A binder for this site on the retrovirus-related Pol polyprotein from transposon TNT 1-94, from flowering plants (Mesangiospermae), faces a largely helical surface where charged, polar and hydrophobic side chains lie close together. It has to cover nonpolar surface without stranding polar groups away from water. The structures and binding effects described here were computed, not measured at the bench.

Target sequence: MLMENLLRSKEYWSLIEEGIVTAPAGATQEQRKIAEESKLKDLKAKNCLFQAIDRTILETILSRNTAKEIWDSMRQKYQGSTKVKTAQLQALKKEFEILNMKIGESIKDYFSRTLDIANKMSAHGETMTQGTIVEKILRSLTSRFNYVVCSIEQSNDVTTMSVDELQSSLLVQEQRMKNQKDEEQILKVSYGGRGFTRGESSNRGHGNRGRGCSNHMVGNKS

Starting nanobody (VHH): QVQLVESGGGLVQPGGSLRLSCAASGRSFSAFAMNWVRQPPGKGLEWVSGISGSGRVTTYADSVEGRFTIIRDNDKKMVYLQMTSLKTEDTAVYYCARTFVIGTDLEYEGQGTQVTVSS

Predicted structure:
């Protein structure tokens, strides 16, 4: 963009698009003069490009005979880099969409993984709102958080909720679960059979829109 | 509440090096991305670098990439900016700021630390 504007301002852009005007076989004297003027203009355009291009990049360009060859090589290298960055962003978007909290993962670790992906996407030019991140986190938690997810969704406008507010609520719930587990272990001396009864009524289905919270309202209403 | 205290600035010659530090207080330091921003004399703030809460994602402004390195220590609640190959255009007051996503919704409250690059 910036280099194109410079080359247009110096009237060199035709050399980039169309290349040097060459004299055909049997060319007239006027056709040869035009070709010589085009070659001189190309030399000036090459100097402009040489002065503007990072030296380390310039050393990688193998075809340097004309300003068009230099420009086309730079464009191909830049387009290759852009294609890599676009593919990386698309992979990150897919990774974000399939990301779920793992069984046994802490809230801290889950947020860290989610935010790392969001930060990588931002580094590739795709910035998400906090609301988008909040919504992703809510739909991707393990089923042990279903009650607090339903409570949050019913009492809050998640599109305006901050990541910090969500994390705080989930950390409180996580601590409550640890306290309940510790109390159950004190009363029940071994793992096996006794411990399994604690969460069996919470078998909410995966794959539906809700965490088994019947009557989820779709839309902006809270 | 969060307090951010910057330090480590000073006078240095072109080509020299400095390491800036940012001490953070408060809970959940590792949940926040940390950023360095700077204000050159008579100019507005410009973003310099950021690091994710985990430390696994780092980003840099084009003007400093390859010369500056952002580092964090979550156990000490510290963020550092290792600056090398300093140029006169790096002269500024440097601030740290926290966000959830690098470079967004920047909030800073420290006094900053002055970096002056001159011969």
């Amino acid at each position: 963009m910036l280099m194109e504007n410079l080359l247009r301002s110096k009237e060199y852009w035709s050399l980039i698009e169309e290349g040097i005007v060459t004299a055909p076989a049997g060319a007239t004297q006027e056709q040869r003069k035009i070709a010589e003027e085009s070659k001189l203009k190309d030399l000036k355009a090459k100097n402009c490009l040489f002065q503007a291009i990072d030296r380390t990049i310039l050393e990688t360009i193998l075809s340097r005979n004309t300003a068009k060859e230099i420009w086309d090589s730079m464009r191909q290298k830049y387009q290759g880099s852009t294609k890599v960055k676009t593919a990386q962003l698309q992979a990150l978007k897919k990774e974000f969409e399939i990301l779920n909290m793992k069984i046994g993962e802490s809230i801290k670790d889950y947020f860290s993984r989610t935010l790392d992906i969001a930060n990588k996407m931002s580094a590739h030019g795709e910035t998400m709102t906090q609301g988008t991140i909040v919504e992703k986190i809510l739909r991707s938690l393990t089923s042990r958080f279903n009650y607090v997810v339903c409570s949050i969704e019913q009492s809050n406008d998640v599109t305006t909720m901050s990541v910090d507010e969500l994390q705080s609520s989930l950390l409180v719930q996580e601590q409550r679960m640890k306290n309940q587990k510790d109390e159950e272990q004190i009363l029940k001396v071994s793992y096996g059979g006794r411990g399994f009864t604690r969460g069996e009524s919470s078998n909410r289905g995966h794959g539906n829109r809700g965490r088994g919270c019947s009557n989820h309202m779709v839309g902006n209403k809270s | 509440q969060v307090q951010l205290v910057e330090s480590g600035g000073g006078l240095v010659q072109p080509g020299g090096s400095l390491r800036l530090s940012c001490a953070a207080s408060g809970r959940s330091f590792s949940a926040f991305a940390m950023n360095w921003v700077r204000q050159p004399p008579g100019k507005g703030l410009e973003w310099v670098s950021g690091i994710s809460g985990s430390g696994r994602v780092t980003t840099y402004a084009d003007s400093v990439e390859g010369r500056f390195t952002i580092i964090r220590d979550n156990d000490k609640k510290m963020v550092y900016l290792q600056m090398t190959s300093l140029k006169t255009e790096d002269t500024a007051v440097y601030y740290c700021a926290r966000t959830f996503v690098i470079g967004t919704d920047l909030e800073y409250e420290g006094q900053g630390t002055q970096v002056t690059v001159s011969s």

Residues are numbered sequentially along each chain, not by an antibody scheme. In the starting model, binder Ser52, Ser54, Arg56 and Val57, in the CDR2 loop, gathered around target Asp116. In CDR3, binder Phe100 lay against target Val163 and Asp164, while binder Val101 and Ile102 met target Asn119. Each step was compared with its parent, the best design up to that point.

## Step 1: p.Ser30Asn

The substitution p.Ser30Asn, in CDR1, left predicted binding about unchanged, and the starting design remained the parent. Binder Ser30 had only grazed target Lys108, and the asparagine found no lasting partner, which suggested that little depended on this side chain.

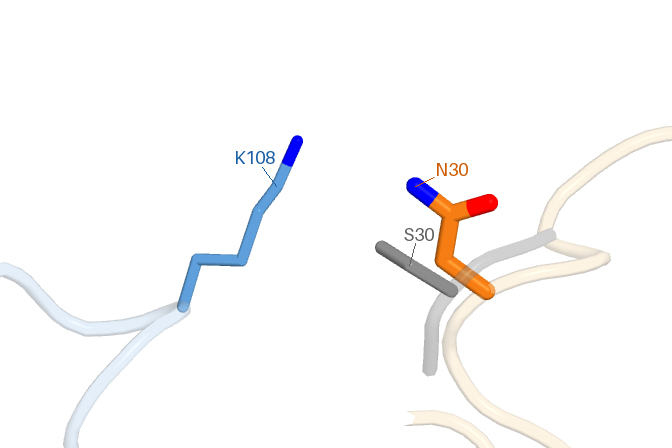
Binder p.Ser30Asn beside target Lys108, with the old side chain gray, the new one orange and target residues blue, as in all close-ups. Dashes in these pictures mark polar contacts in a single prediction; the text goes by what most predictions agree on, which may be fewer bonds.

## Step 2: p.Val57Leu

With p.Val57Leu came a large predicted loss, so valine stayed. Binder Val57 had rested against target Asp116, Asn119 and Lys120, whereas the variant could not be placed reliably on the target. Leucine is longer and branches farther from the backbone, and it may have fitted poorly so close to the helix.

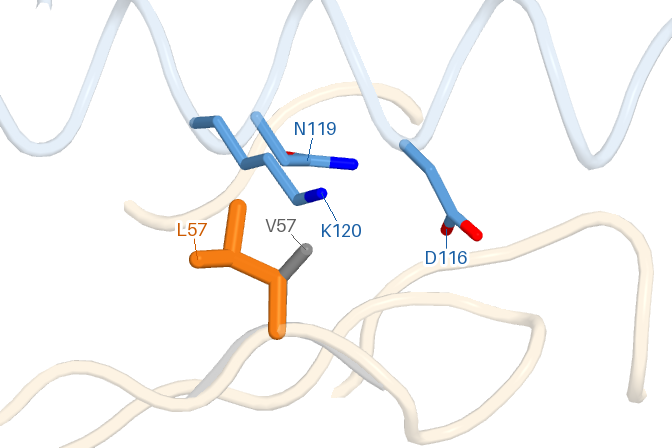
Binder p.Val57Leu laid onto the parent's pose, with target Asp116, Asn119 and Lys120.

## Step 3: p.Val57Gln

The p.Val57Gln variant greatly underperformed in silico and was set aside. Valine's contacts with target Asp116, Asn119 and Lys120 gave way to an uncertain binding arrangement. An amide might seem suited to such polar neighbours, but their side chains also have carbon stems, which a compact valine probably covered better.

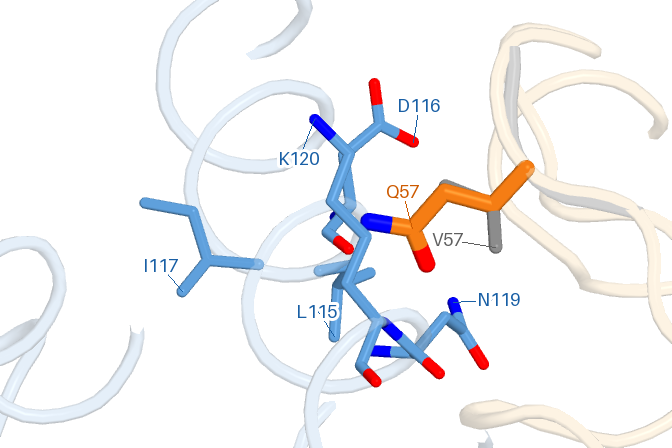
Binder p.Val57Gln laid onto the parent's pose, near target Asp116, Asn119 and Lys120.

## Step 4: p.Ser54Lys

Predicted binding was sharply reduced by p.Ser54Lys, and the parent was kept. Binder Ser54 had hydrogen-bonded to target Asp116, but the lysine variant gave no trustworthy model of the complex. Although lysine complements aspartate in charge, its long chain may have lacked room where a small hydroxyl already reached.

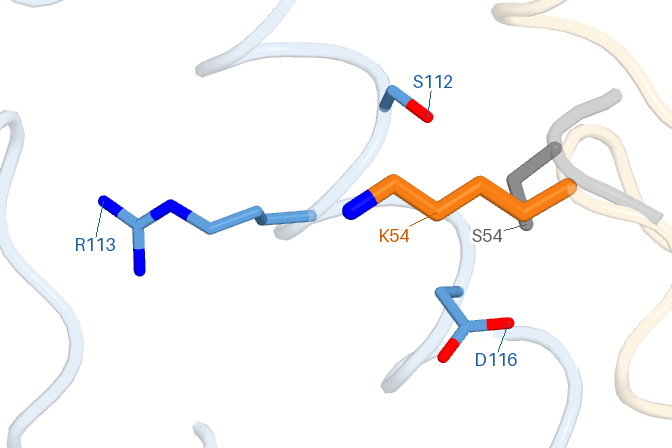
Binder p.Ser54Lys with target Ser112, Arg113 and Asp116.

## Step 5: p.Val101Leu

In CDR3, p.Val101Leu gave a large predicted gain, and the variant became the parent. Binder Val101 had lain against target Asn119 alone. Leucine kept that contact and extended to target Ala118 and Ser122, spanning a turn of the helix. Its extra reach plausibly buried more surface without adding a polar group in need of a partner.

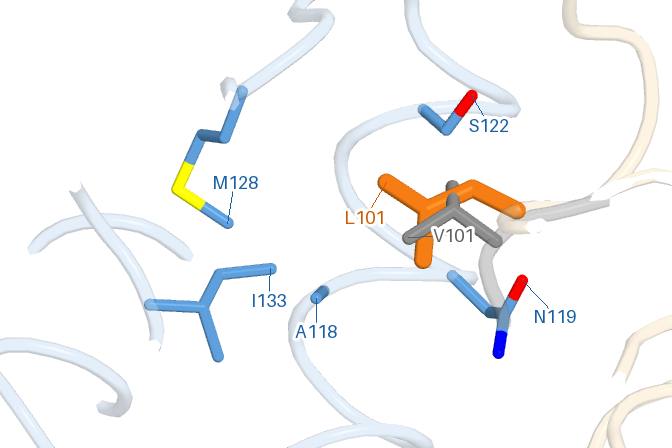
Binder p.Val101Leu among target Ala118, Asn119, Ser122, Met128 and Ile133.

## Step 6: p.Leu101Ile

The substitution p.Leu101Ile was predicted to be harmful, so leucine was carried forward. Isoleucine still met target Ala118 and reached Ile133, but gave up Asn119 and Ser122. Elsewhere, hydrogen bonds from binder Ser28 to target Asp164 and from the binder Ile102 backbone to target Ser122 disappeared, as did the contact of binder Thr59 with target Ala123. Isoleucine matches leucine in size but branches next to the backbone, like valine, so shape seemed to matter here.

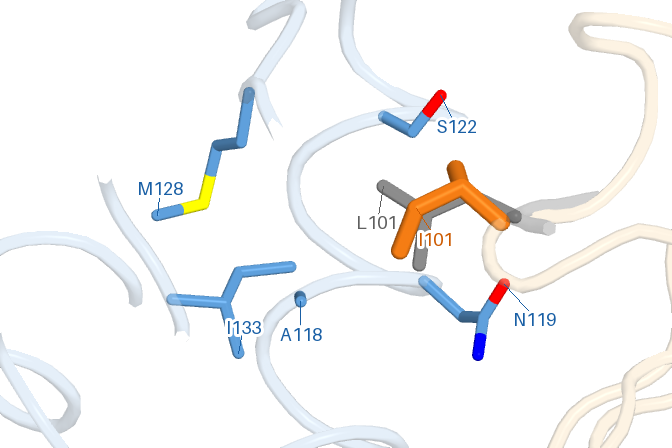
Binder p.Leu101Ile with target Ala118, Asn119, Ser122, Met128 and Ile133.

## Step 7: p.Phe100Tyr

Adding a ring hydroxyl through p.Phe100Tyr caused a large predicted loss, and phenylalanine was retained. In the parent, binder Phe100 nestled among target Leu115, Gln130, Ile133 and Val163, a mostly hydrophobic group. The tyrosine variant had no dependable placement. One possible reason is that the hydroxyl would have had to shed water in a spot offering neither room nor a well-positioned partner.

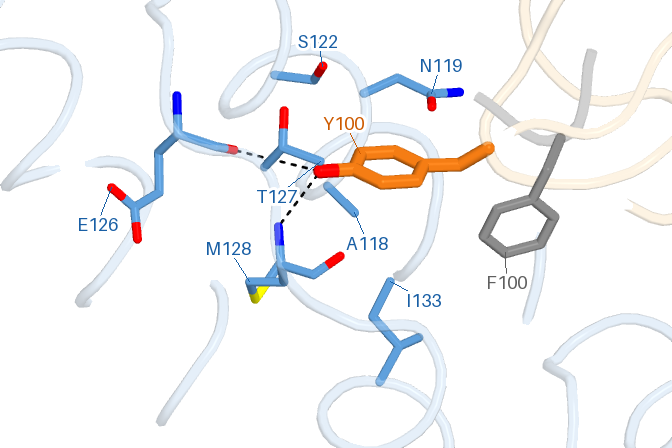
Binder p.Phe100Tyr with target residues including Ala118, Asn119, Ser122, Met128 and Ile133.

## Step 8: p.Val57Ile

The p.Val57Ile variant underperformed in silico and was not kept. Isoleucine preserved valine's contacts with target Asp116 and Lys120 and added Asn119. However, the binder shifted, and target Asp116 lost its hydrogen bond with binder Ser52 and its packing against binder Arg56. All three larger residues tried at position 57 thus fell behind valine, suggesting that space was tight.

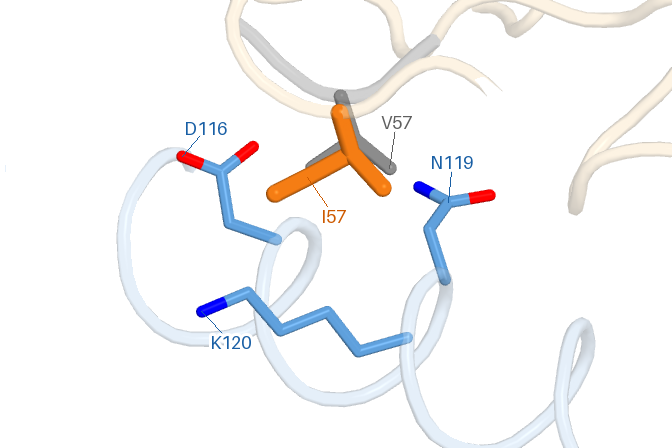
Binder p.Val57Ile beside target Asp116, Asn119 and Lys120.

## Step 9: p.Thr104Ser

Removing a methyl group with p.Thr104Ser was predicted to be harmless, though it offered no advantage and the parent stood. Binder Thr104 had brushed target Ser122 and Thr127, and serine brushed only the former, as fits a peripheral position. The hydrogen bond between binder Ser52 and target Asp116 vanished here too, so its loss alone probably did not explain the previous step.

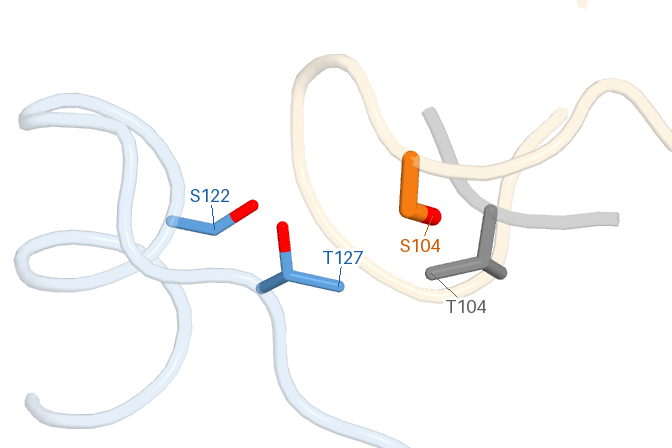
Binder p.Thr104Ser near target Ser122 and Thr127.

## Step 10: p.Arg56Ser

Predicted binding was reduced by p.Arg56Ser, and arginine stayed. Binder Arg56 had both leaned on target Asp116 and formed a salt bridge with it, whereas serine offered a hydrogen bond. A small neutral donor apparently could not replace arginine's combination of charge and contact surface.

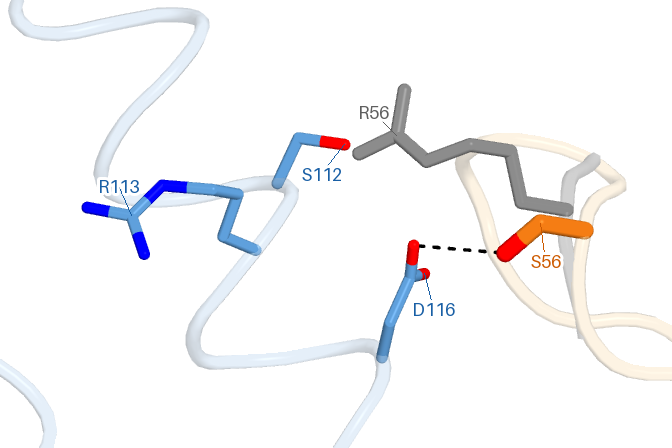
Binder p.Arg56Ser with target Ser112, Arg113 and Asp116.

## Step 11: p.Ala31Leu

Back in CDR1, p.Ala31Leu outperformed the parent in silico and was carried forward alongside Leu101. Binder Ala31 had scarcely reached target Leu115 and Asp164, but leucine settled against both and against Val163. Binder Phe32 also gained contact with target Asp164, while binder Thr59 parted from target Ala123. The gain probably came from fuller coverage of the hydrophobic patch that binder Phe100 also used.

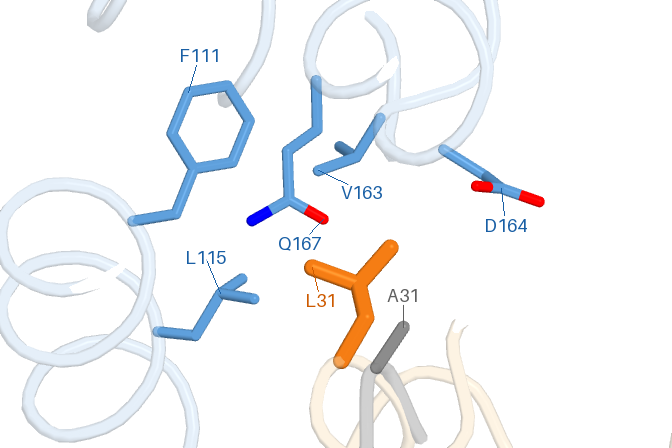
Binder p.Ala31Leu among target Phe111, Leu115, Val163, Asp164 and Gln167.

## Step 12: p.Ser30Asp

The substitution p.Ser30Asp was roughly neutral in silico and was not adopted. Binder Ser30 had no persistent contact in this parent, and aspartate only skimmed target Lys108. Opposite charges that meet loosely in water often contribute little, which may have been the case here.

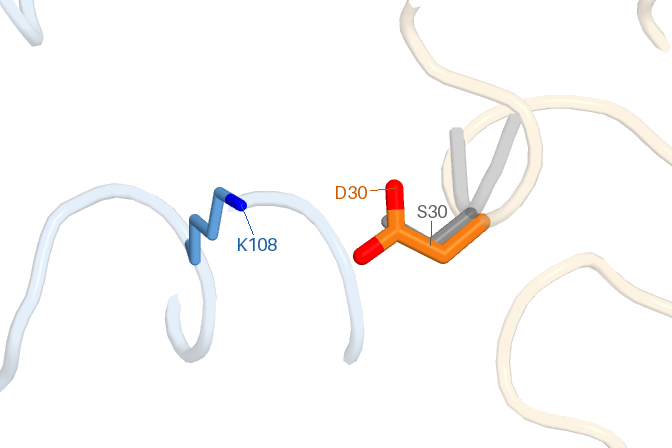
Binder p.Ser30Asp beside target Lys108.

## Step 13: p.Leu31Tyr

A large predicted loss followed p.Leu31Tyr, so leucine remained. Tyrosine kept the contacts with target Leu115, Val163 and Asp164 and added a hydrogen bond to the Asp164 backbone. Binder Arg56 gained a hydrogen bond to target Ser112, and binder Thr59 met target Ala123 again. These contacts did not explain the loss, a reminder that a model with more interactions need not fare better.

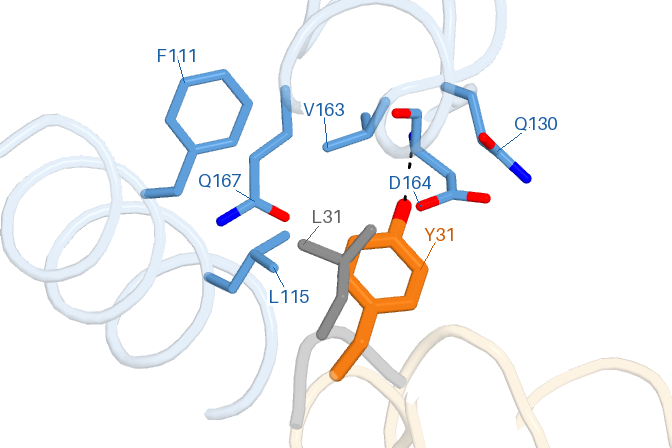
Binder p.Leu31Tyr with target residues including Leu115, Gln130, Val163 and Asp164.

## Step 14: p.Arg27Glu

After the charge reversal p.Arg27Glu, predicted binding was essentially unchanged, and the parent was kept. Binder Arg27 had made a salt bridge with target Asp164 and a hydrogen bond to target Ser168, while glutamate held no stable contact. Those interactions were apparently dispensable, perhaps because water could readily replace them.

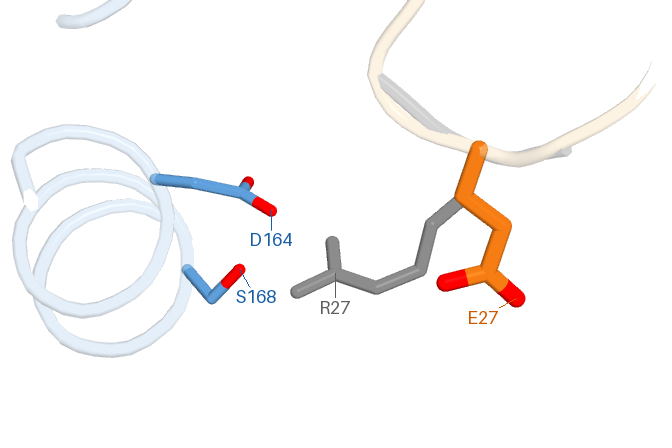
Binder p.Arg27Glu near target Asp164 and Ser168.

## What the predictions favored

The best design in the series was p.Ala31Leu/p.Val101Leu. It greatly outperformed the starting nanobody in silico, and its interface was modelled with confidence.

Final sequence: QVQLVESGGGLVQPGGSLRLSCAASGRSFSLFAMNWVRQPPGKGLEWVSGISGSGRVTTYADSVEGRFTIIRDNDKKMVYLQMTSLKTEDTAVYYCARTFLIGTDLEYEGQGTQVTVSS

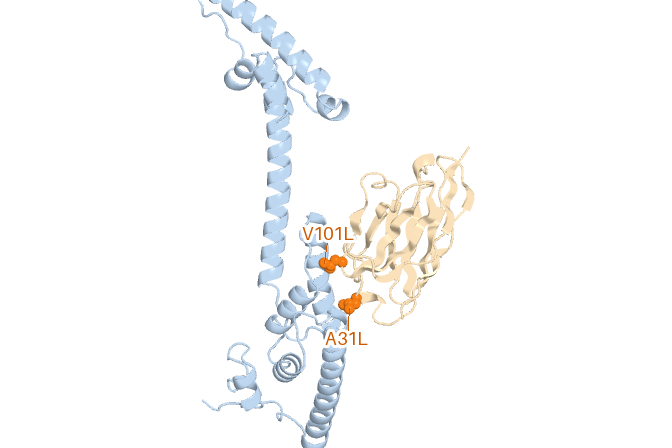
The whole final complex, with the target pale blue, the binder pale orange and the side chains that differ from the start as orange spheres.

The predictions favored closely fitted hydrophobic side chains: binder Leu31 and Phe100 over the patch around target Leu115 and Val163, and binder Leu101 along target Ala118, Asn119 and Ser122. Next to it, the backbone of binder Ile102 hydrogen-bonded to target Asn119. Around target Asp116, they favored a small hydrogen-bond donor at binder position 54, a positively charged arginine at 56 and a compact valine at 57.

Binder positions 27, 30 and 104 tolerated the substitutions tried without benefiting from them. The changes to avoid, as far as predicted binding goes, were tyrosine at 31 or 100, branching next to the backbone at 101, lysine at 54, serine at 56 and side chains larger than valine at 57.